Engineer: How does an antibody grip a surface where charged side chains surround exposed methionine, leucine and aromatic rings? The target is a Selenomonadaceae nucleoside 2-deoxyribosyltransferase: EHVGDLSLSTIEDKGDKAIYEQDTAWLRECDVVVAECTQVSLGVGYELAYAEAHNKEVHIFYRPNETQLSAMLSGNEYFKIHRYNSEDELLELVKKMWG

The starting Fv is: VH: EVQLQESGPSLVKPSQTLSLTCSVTGDSITSDDWSWIRKFPGNKLEYMGYISGKGNTHYHPSLKSRISITRDTSKNQYYLQLNSVTTEDTATYYCARGDLDYWGQGTSVTVSS VL: DIVLTQSPATLSVTPGDSVSLSCRASQSIKAFLHWYQQKSHESPRLLIKYADDLESGIPSRFSGSGSGTDFTLSINSVETEDFGMYFCQQDFNHPYTFGGGTKLEIK

Backbone model:
């Protein structure tokens, strides 16, 4: 089982096309995608939709005391939405569930 | 200390709207999600839905056509409305914070003629 | 919907006994499983989060285990204050669901 973490992707100095192809290939290899979405970027939003289109299991974590999750995420029944309260809690949860 | 307390009528007639209030102290309803849960006779619990700190709602699919959760931030209260009730809606109703770590005391509601 | 099946429905014990309560999920929920206690005329009380994390203020005689579909709540040396209903609850996916409960009662 391959788990992708969209919050930690590293991008070397490559052209836009190479970055897009590398990131989407990585997503296609994953079985499960885990994303932290308290401060979601446009790129993460696209990658979540891409993962859904490729039938990946998607888990989204956010901090409800800091933000309201975008309706484009919370309103999509495909995503599994989880709340958490601190960075340490999130790390422990991800390790417990997928580590 | 976070405290929640339900209030509202204990008896509602079939086909009418059940309306309940949850009063929250010790926390702001704008800082978290706030839920309604009910417990039927026979100890079956059902998660009904929530309202977020920004006012967006999420409802159990079986209730979506007749449930409404709203709030008044100036009173630090949130509300349940359940339309077109039947005797099958007879239950103890609880309000709870999003982590389900703090619950109100529960209010018993009977739907009967 | 994810169905949580608790067994047994009723468990009759003498104070001092050690007991285990079962919760089974209709599909894998990883460790997104939580345990609650509800005594007569009280609201539910969170005991254990995420299968095995004991909530602050809960006596250490309570413990949880399991992952995936099979979960257990254990009580070592039951005390008289422990009698009541026990529910499991999942938040792996909406709608969130509860088990049917196990009644722990005095023999």
């Amino acid at each position: 089982e391959h788990v992708g973490d969209l919050s930690l992707s590293t991008i070397e100095d490559k052209g836009d096309k190479a970055i897009y192809e590398q990131d989407t290939a990585w997503l296609r290899e994953c079985d499960v995608v885990v994303a932290e979405c308290t401060q979601v970027s446009l790129g993460v939003g696209y990658e979540l939709a891409y993962a859904e289109a490729h039938n990946k299991e998607v888990h989204i974590f956010y901090r409800p005391n800091e933000t309201q999750l975008s309706a484009m995420l919370s309103g999509n029944e495909y995503f599994k939405i989880h709340r958490y309260n601190s960075e340490d809690e999130l790390l422990e949860l991800v390790k417990k569930m997928w580590g | 200390e976070v405290q929640l307390q339900e209030s509202g009528p204990s008896l509602v007639k079939p086909s009418q709207t059940l309306s309940l209030t949850c009063s929250v102290t010790g926390d702001s309803i704008t800082s978290d999600d706030w839920s309604w849960i009910r417990k039927f006779p026979g100890n079956k619990l059902e998660y009904m839905g929530y309202i977020s700190g920004k006012g967006n709602t999420h409802y159990h699919p079986s209730l979506k056509s007749r449930i409404s959760i709203t709030r008044d931030t100036s009173k630090n209260q949130y509300y349940l409305q359940l339309n077109s009730v039947t005797t099958e809606d007879t239950a103890t109703y609880y309000c709870a914070r999003g982590d389900l770590d703090y619950w109100g005391q529960g209010t018993s509601v009977t739907v009967s003629s | 919907d994810i169905v949580l099946t608790q067994s047994p429905a009723t468990l009759s014990v003498t104070p001092g006994d050690s007991v285990s309560l079962s919760c089974r999920a209709s599909q894998s929920i990883k460790a997104f499983l939580h345990w609650y206690q509800q005594k007569s005329h009280e609201s539910p009380r969170l005991l254990i989060k995420y299968a095995d994390d004991l909530e602050s203020g809960i006596p250490s005689r309570f413990s949880g285990s399991g992952s995936g579909t099979d979960f257990t709540l254990s009580i070592n040396s039951v005390e008289t204050e422990d009698f009541g209903m026990y529910f499991c609850q999942q938040d792996f996916n909406h709608p969130y669901t509860f088990g049917g409960g196990t009644k722990l009662e005095i023999k």

Analyst: It has to complement the charges while covering the nonpolar patch. All structures and binding verdicts here come from computation, not experiment. H: and L: mark the antibody's heavy and light chains, each numbered sequentially; unprefixed residues are the target's.

Engineer: The first trial is L:D91L+L:F92Y+L:N93D, in CDR-L3. L:D91 grazes H82, L:F92 rests against H59 and K80, and L:N93 against K80. What happens?

Analyst: Predicted affinity rises, making this the current lead. L:Y92 adds a hydrogen bond to E57, L:D93 forms a salt bridge with K80, and L:L91 still only grazes H82. The new polar pairs probably outweigh L:K30's lost bond to the M97 backbone, though no edit is isolated.

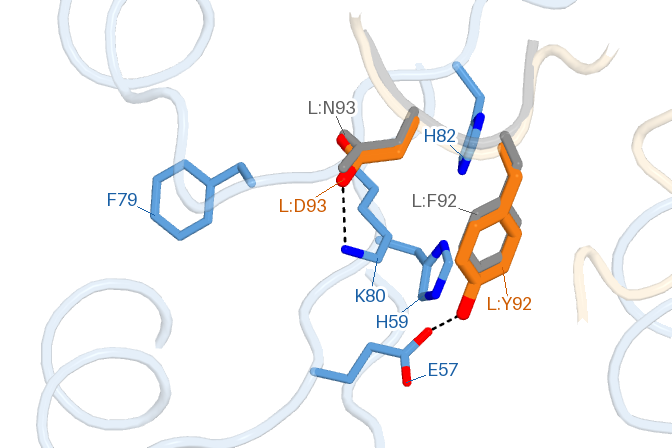
L:F92Y+L:N93D near E57, H59 and K80, with old side chains gray, new ones orange and target residues blue. These views use one predicted model apiece and draw its polar contacts as dashes; the text goes by what most predictions agree on, which may be fewer bonds.

Engineer: And H:G53L+L:F32V? The glycine skims Q68, while the CDR-L1 phenylalanine sits against F61, H82, M97 and W98.

Analyst: Predicted affinity falls sharply, and no reliable complex emerges. Valine may be too small for that patch, or leucine may crowd CDR-H2.

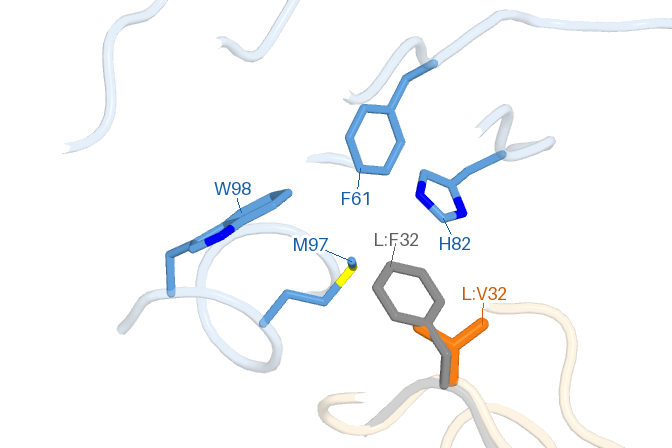
L:F32V beside F61, H82, M97 and W98.

Engineer: What about H:D99N+L:L91K? In CDR-H3, H:D99 pairs with R83 and hydrogen-bonds to N85; L:L91 grazes H82.

Analyst: There is a large fall in predicted affinity, with no dependable pose. Removing an acid and adding a base plausibly suits this basic stretch poorly.

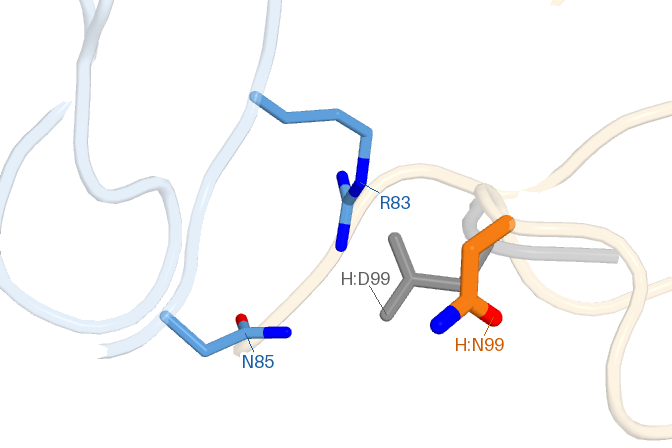
H:D99N near R83 and N85, overlaid on the earlier pose.

Engineer: Next is H:D33E+H:H58R. In CDR-H1, H:D33 hydrogen-bonds to Y62 and pairs with R83; in CDR-H2, H:H58 hardly reaches S74.

Analyst: Predicted affinity rises, so both edits join the current lead. H:R58 hydrogen-bonds to the backbone of S74, N76 and F79 and lies against I81, while H:N56 gains contacts with Q68 and L69. H:E33 keeps the Y62 bond and leans on P64 and R83, without the salt bridge. The H:D99–N85 and L:F32–F61 contacts also disappear. Arginine's reach and multiple donors may explain the gain, but the edits come together.

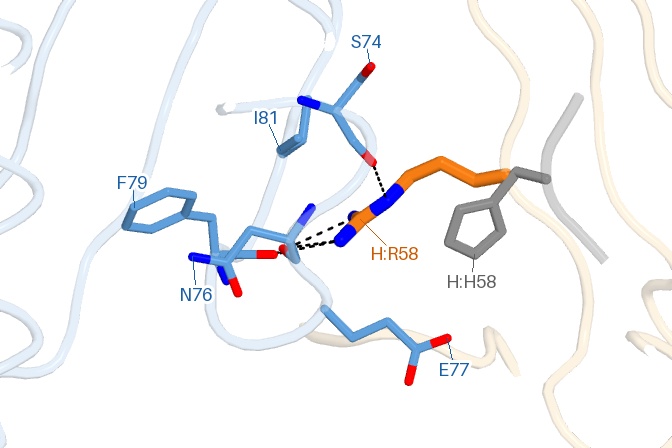
H:H58R among S74, N76, F79 and I81.

Engineer: How does H:S31D+L:Y50F fare? The serine brushes P64 and N65. The CDR-L2 tyrosine covers L93 and M97, its backbone bonding to K96.

Analyst: Predicted affinity falls steeply, leaving the placement uncertain. Phenylalanine could in principle keep those contacts, so they don't explain the result.

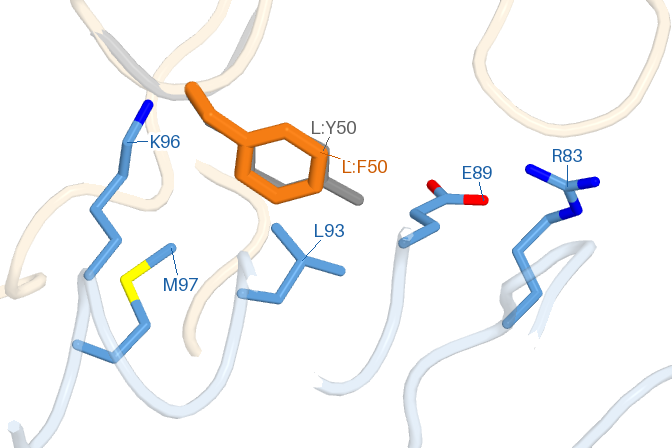
L:Y50F near L93, K96 and M97, overlaid on the earlier pose.

Engineer: Consider L:Y50I+L:D93Q, changing that same tyrosine and the acid paired with K80.

Analyst: Again predicted affinity falls a long way, without a credible pose. Losing the flat ring, the charge pair or both could be responsible.

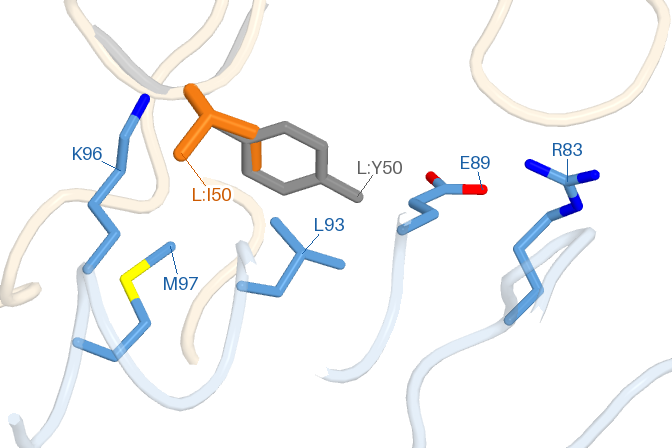
L:Y50I near L93, K96 and M97, overlaid on the earlier pose.

Engineer: Now H:Y50V+L:F32Y. This heavy-chain tyrosine lightly meets Y62 and I81; L:F32 contacts H82, M97 and W98.

Analyst: The fall in predicted affinity is large, and the docking is unresolved. The added hydroxyl may fit the patch badly, or valine may leave a gap.

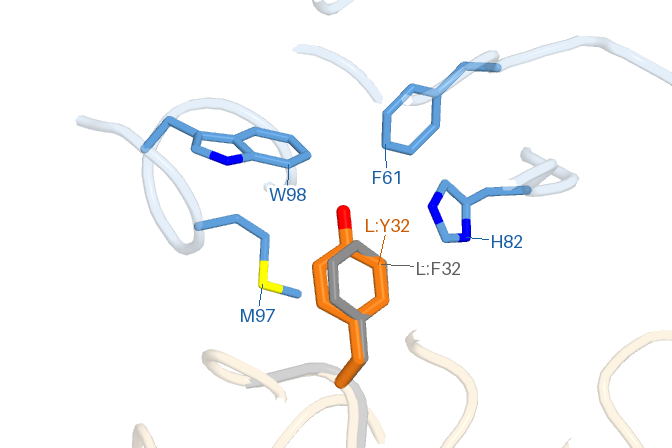
L:F32Y beside H82, M97 and W98, overlaid on the earlier pose.

Engineer: What of H:S31L+L:L91R? The old residues just skim P64 and N65, and H82, respectively.

Analyst: Predicted affinity falls heavily, with no trustworthy complex. Such faint contacts explain little, though larger side chains may lack room.

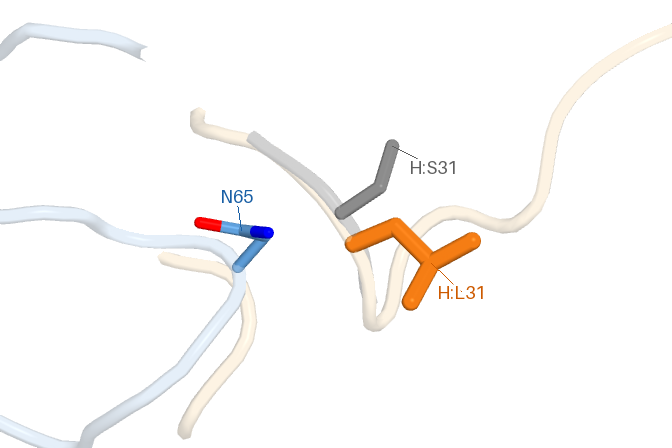
H:S31L near N65, overlaid on the earlier pose.

Engineer: Take H:D32E+H:G98R+L:D53E. H:D32 pairs with R83, H:G98 grazes it, and L:D53 pairs with K96.

Analyst: Predicted affinity falls far, and no pose is convincing. Arginine beside R83 could bring repulsion and crowding, and the longer acids might misalign their salt bridges.

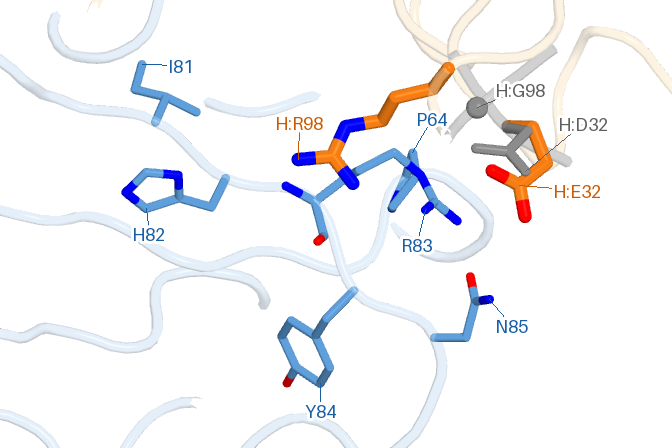
H:G98R+H:D32E around R83, overlaid on the earlier pose.

Engineer: And L:F32L+L:D53T, replacing the ring against H82, M97 and W98 and one of K96's acidic partners?

Analyst: A steep fall in predicted affinity follows. L:L32 touches L93 and M97 but leaves H82 and W98, while L:A31 and L:Y50 lose M97. L:T53 hydrogen-bonds to E92 and K96 instead of forming a salt bridge. Poorer coverage and weaker charge pairing probably both matter.

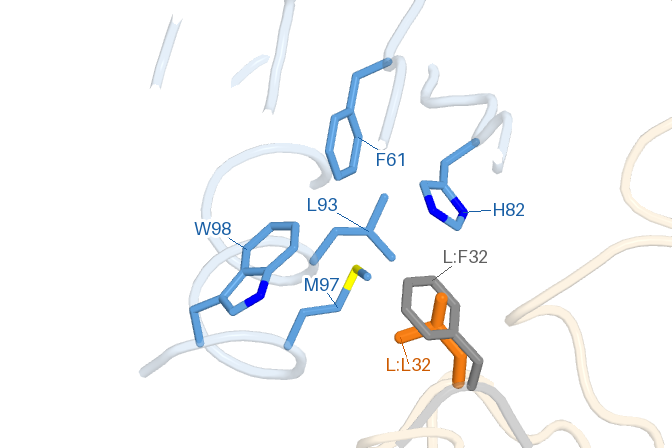
L:F32L among H82, L93, M97 and W98.

Engineer: What does H:D32A+H:N56R do? H:D32 pairs with R83; H:N56 nestles against Q68, L69 and S74, hydrogen-bonding to S74 and the L69 backbone.

Analyst: Predicted affinity falls greatly. H:A32 makes no lasting contact, although H:E33 picks up a salt bridge with R83. H:R56 keeps Q68 and the L69 bond but trades S74 for A71, and H:R58 loses two backbone bonds. That disrupted network likely contributes.

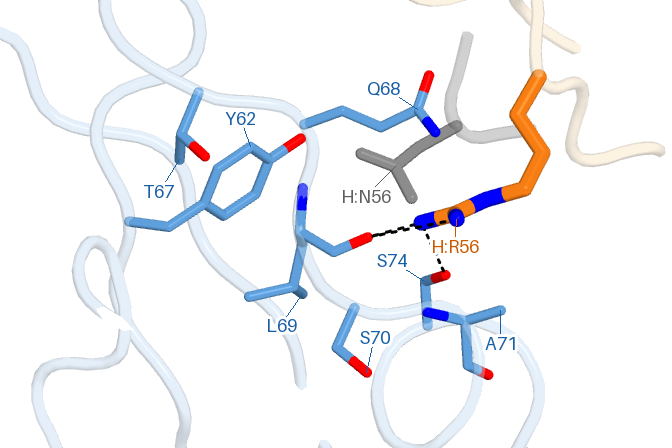
H:N56R near Q68, L69, A71 and S74.

Engineer: Then L:K30A+L:Y50R+L:Y96A? L:K30 pairs with E1 and touches M97, L:Y50 covers L93 and M97, and L:Y96 bonds to the I81 backbone.

Analyst: Predicted affinity falls drastically, and the binding mode is unclear. The alanines cannot make those polar contacts, and arginine may repel K96.

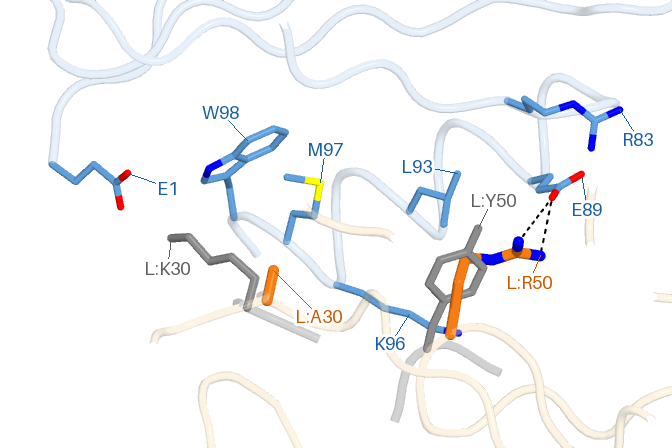
L:Y50R+L:K30A near E1, L93, K96 and M97.

Engineer: How about H:R58E+L:Y50F+L:D52N? These alter the arginine holding the S74–F79 backbone, the tyrosine over L93 and M97, and another K96 salt bridge.

Analyst: Predicted affinity falls sharply, with no settled pose. Glutamate cannot donate hydrogen bonds to backbone carbonyls, and asparagine lacks a charge for K96; either could matter. L:Y50F's own effect remains unknown.

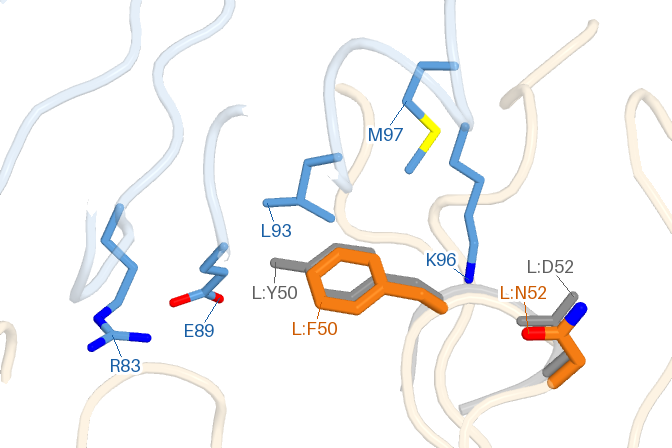
L:Y50F+L:D52N near L93, K96 and M97, overlaid on the earlier pose.

Engineer: What happens with H:N56I+H:T57N+L:A31F? H:N56 engages Q68, L69 and S74, H:T57 brushes S74, and L:A31 meets K96 and M97.

Analyst: Predicted affinity takes a large fall. H:I56 retains only Q68, H:N57 makes no stable contact, and H:R58 loses its N76 bond. L:F31 adds L93, and salt bridges appear elsewhere, but these apparently cannot replace the lost hydrogen bonds.

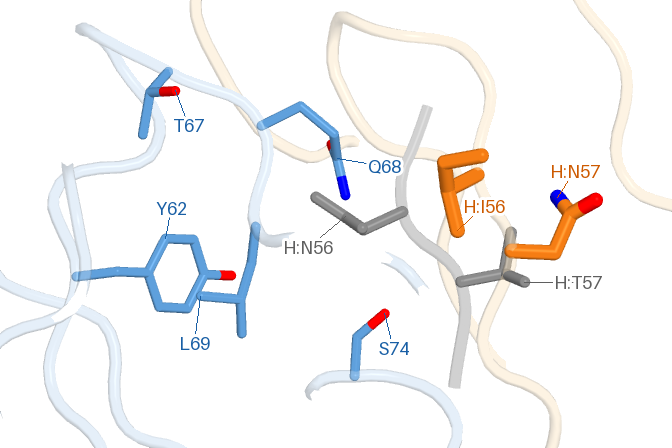
H:N56I+H:T57N near Q68, L69 and S74.

Engineer: And H:N56R+L:L91D+L:H94L? Besides that asparagine on the Q68–S74 stretch, these replace the leucine grazing H82 and a histidine against E77.

Analyst: Predicted affinity falls, though less severely. H:R56 again exchanges S74 for A71, H:R58 loses N76, and L:L94 lets go of E77; L:D91 just grazes H82. Both replacements tried for H:N56 give up S74, suggesting that the short amide fits best.

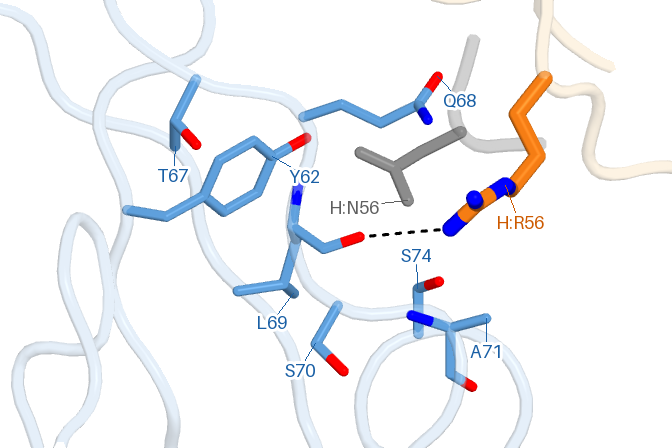
H:N56R beside Q68, L69, A71 and S74.

Engineer: What about H:D32G+L:F32W+L:L91Y? The old residues pair with R83, cover H82, M97 and W98, and graze H82, respectively.

Analyst: Predicted affinity falls substantially, and no complex is placed with confidence. Glycine cannot pair with R83, and two bulkier rings may crowd H82.

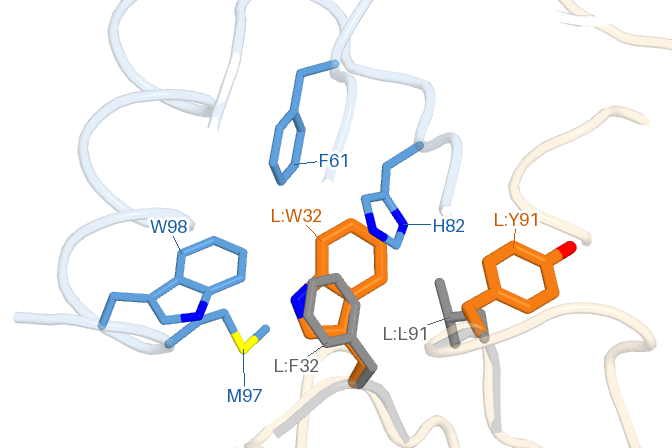
L:F32W+L:L91Y near H82, M97 and W98, overlaid on the earlier pose.

Engineer: Which design comes out best overall?

Analyst: The one carrying H:D33E+H:H58R+L:D91L+L:F92Y+L:N93D. Its predicted affinity is far above the start's, and its interface is modelled confidently. Its sequences are: VH: EVQLQESGPSLVKPSQTLSLTCSVTGDSITSDEWSWIRKFPGNKLEYMGYISGKGNTRYHPSLKSRISITRDTSKNQYYLQLNSVTTEDTATYYCARGDLDYWGQGTSVTVSS VL: DIVLTQSPATLSVTPGDSVSLSCRASQSIKAFLHWYQQKSHESPRLLIKYADDLESGIPSRFSGSGSGTDFTLSINSVETEDFGMYFCQQLYDHPYTFGGGTKLEIK

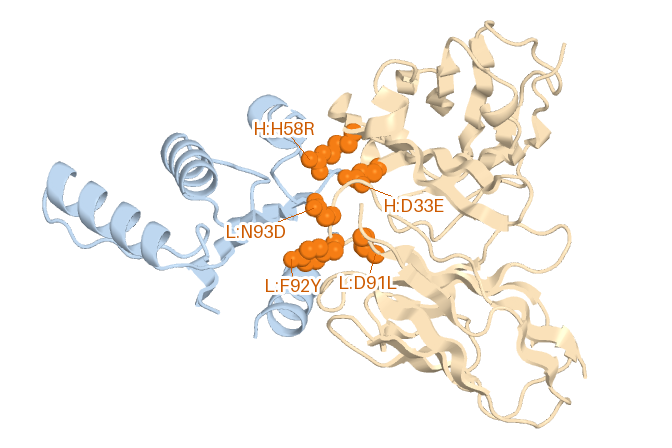
The final complex, with the target pale blue, the binder pale orange and changed side chains as orange spheres.

Engineer: So what does this target want?

Analyst: The predictions favor acids facing its bases: H:D32 and H:D99 at R83, L:D52 and L:D53 at K96, and L:D93 at K80. They favor L:F32 and L:Y50 over the nonpolar patch around M97, with L:K30 pairing with E1. Hydrogen bonds complete the interface: H:N56 and H:R58 along the L69–F79 stretch, H:E33 to Y62, L:Y92 to E57 and L:Y96 to the I81 backbone.

They disfavor neutralizing those acids, adding positive charge near H82 and R83, resizing or replacing those two rings, and removing the CDR-H2 hydrogen-bond donors. Since every trial combines edits, these preferences are inferences from patterns.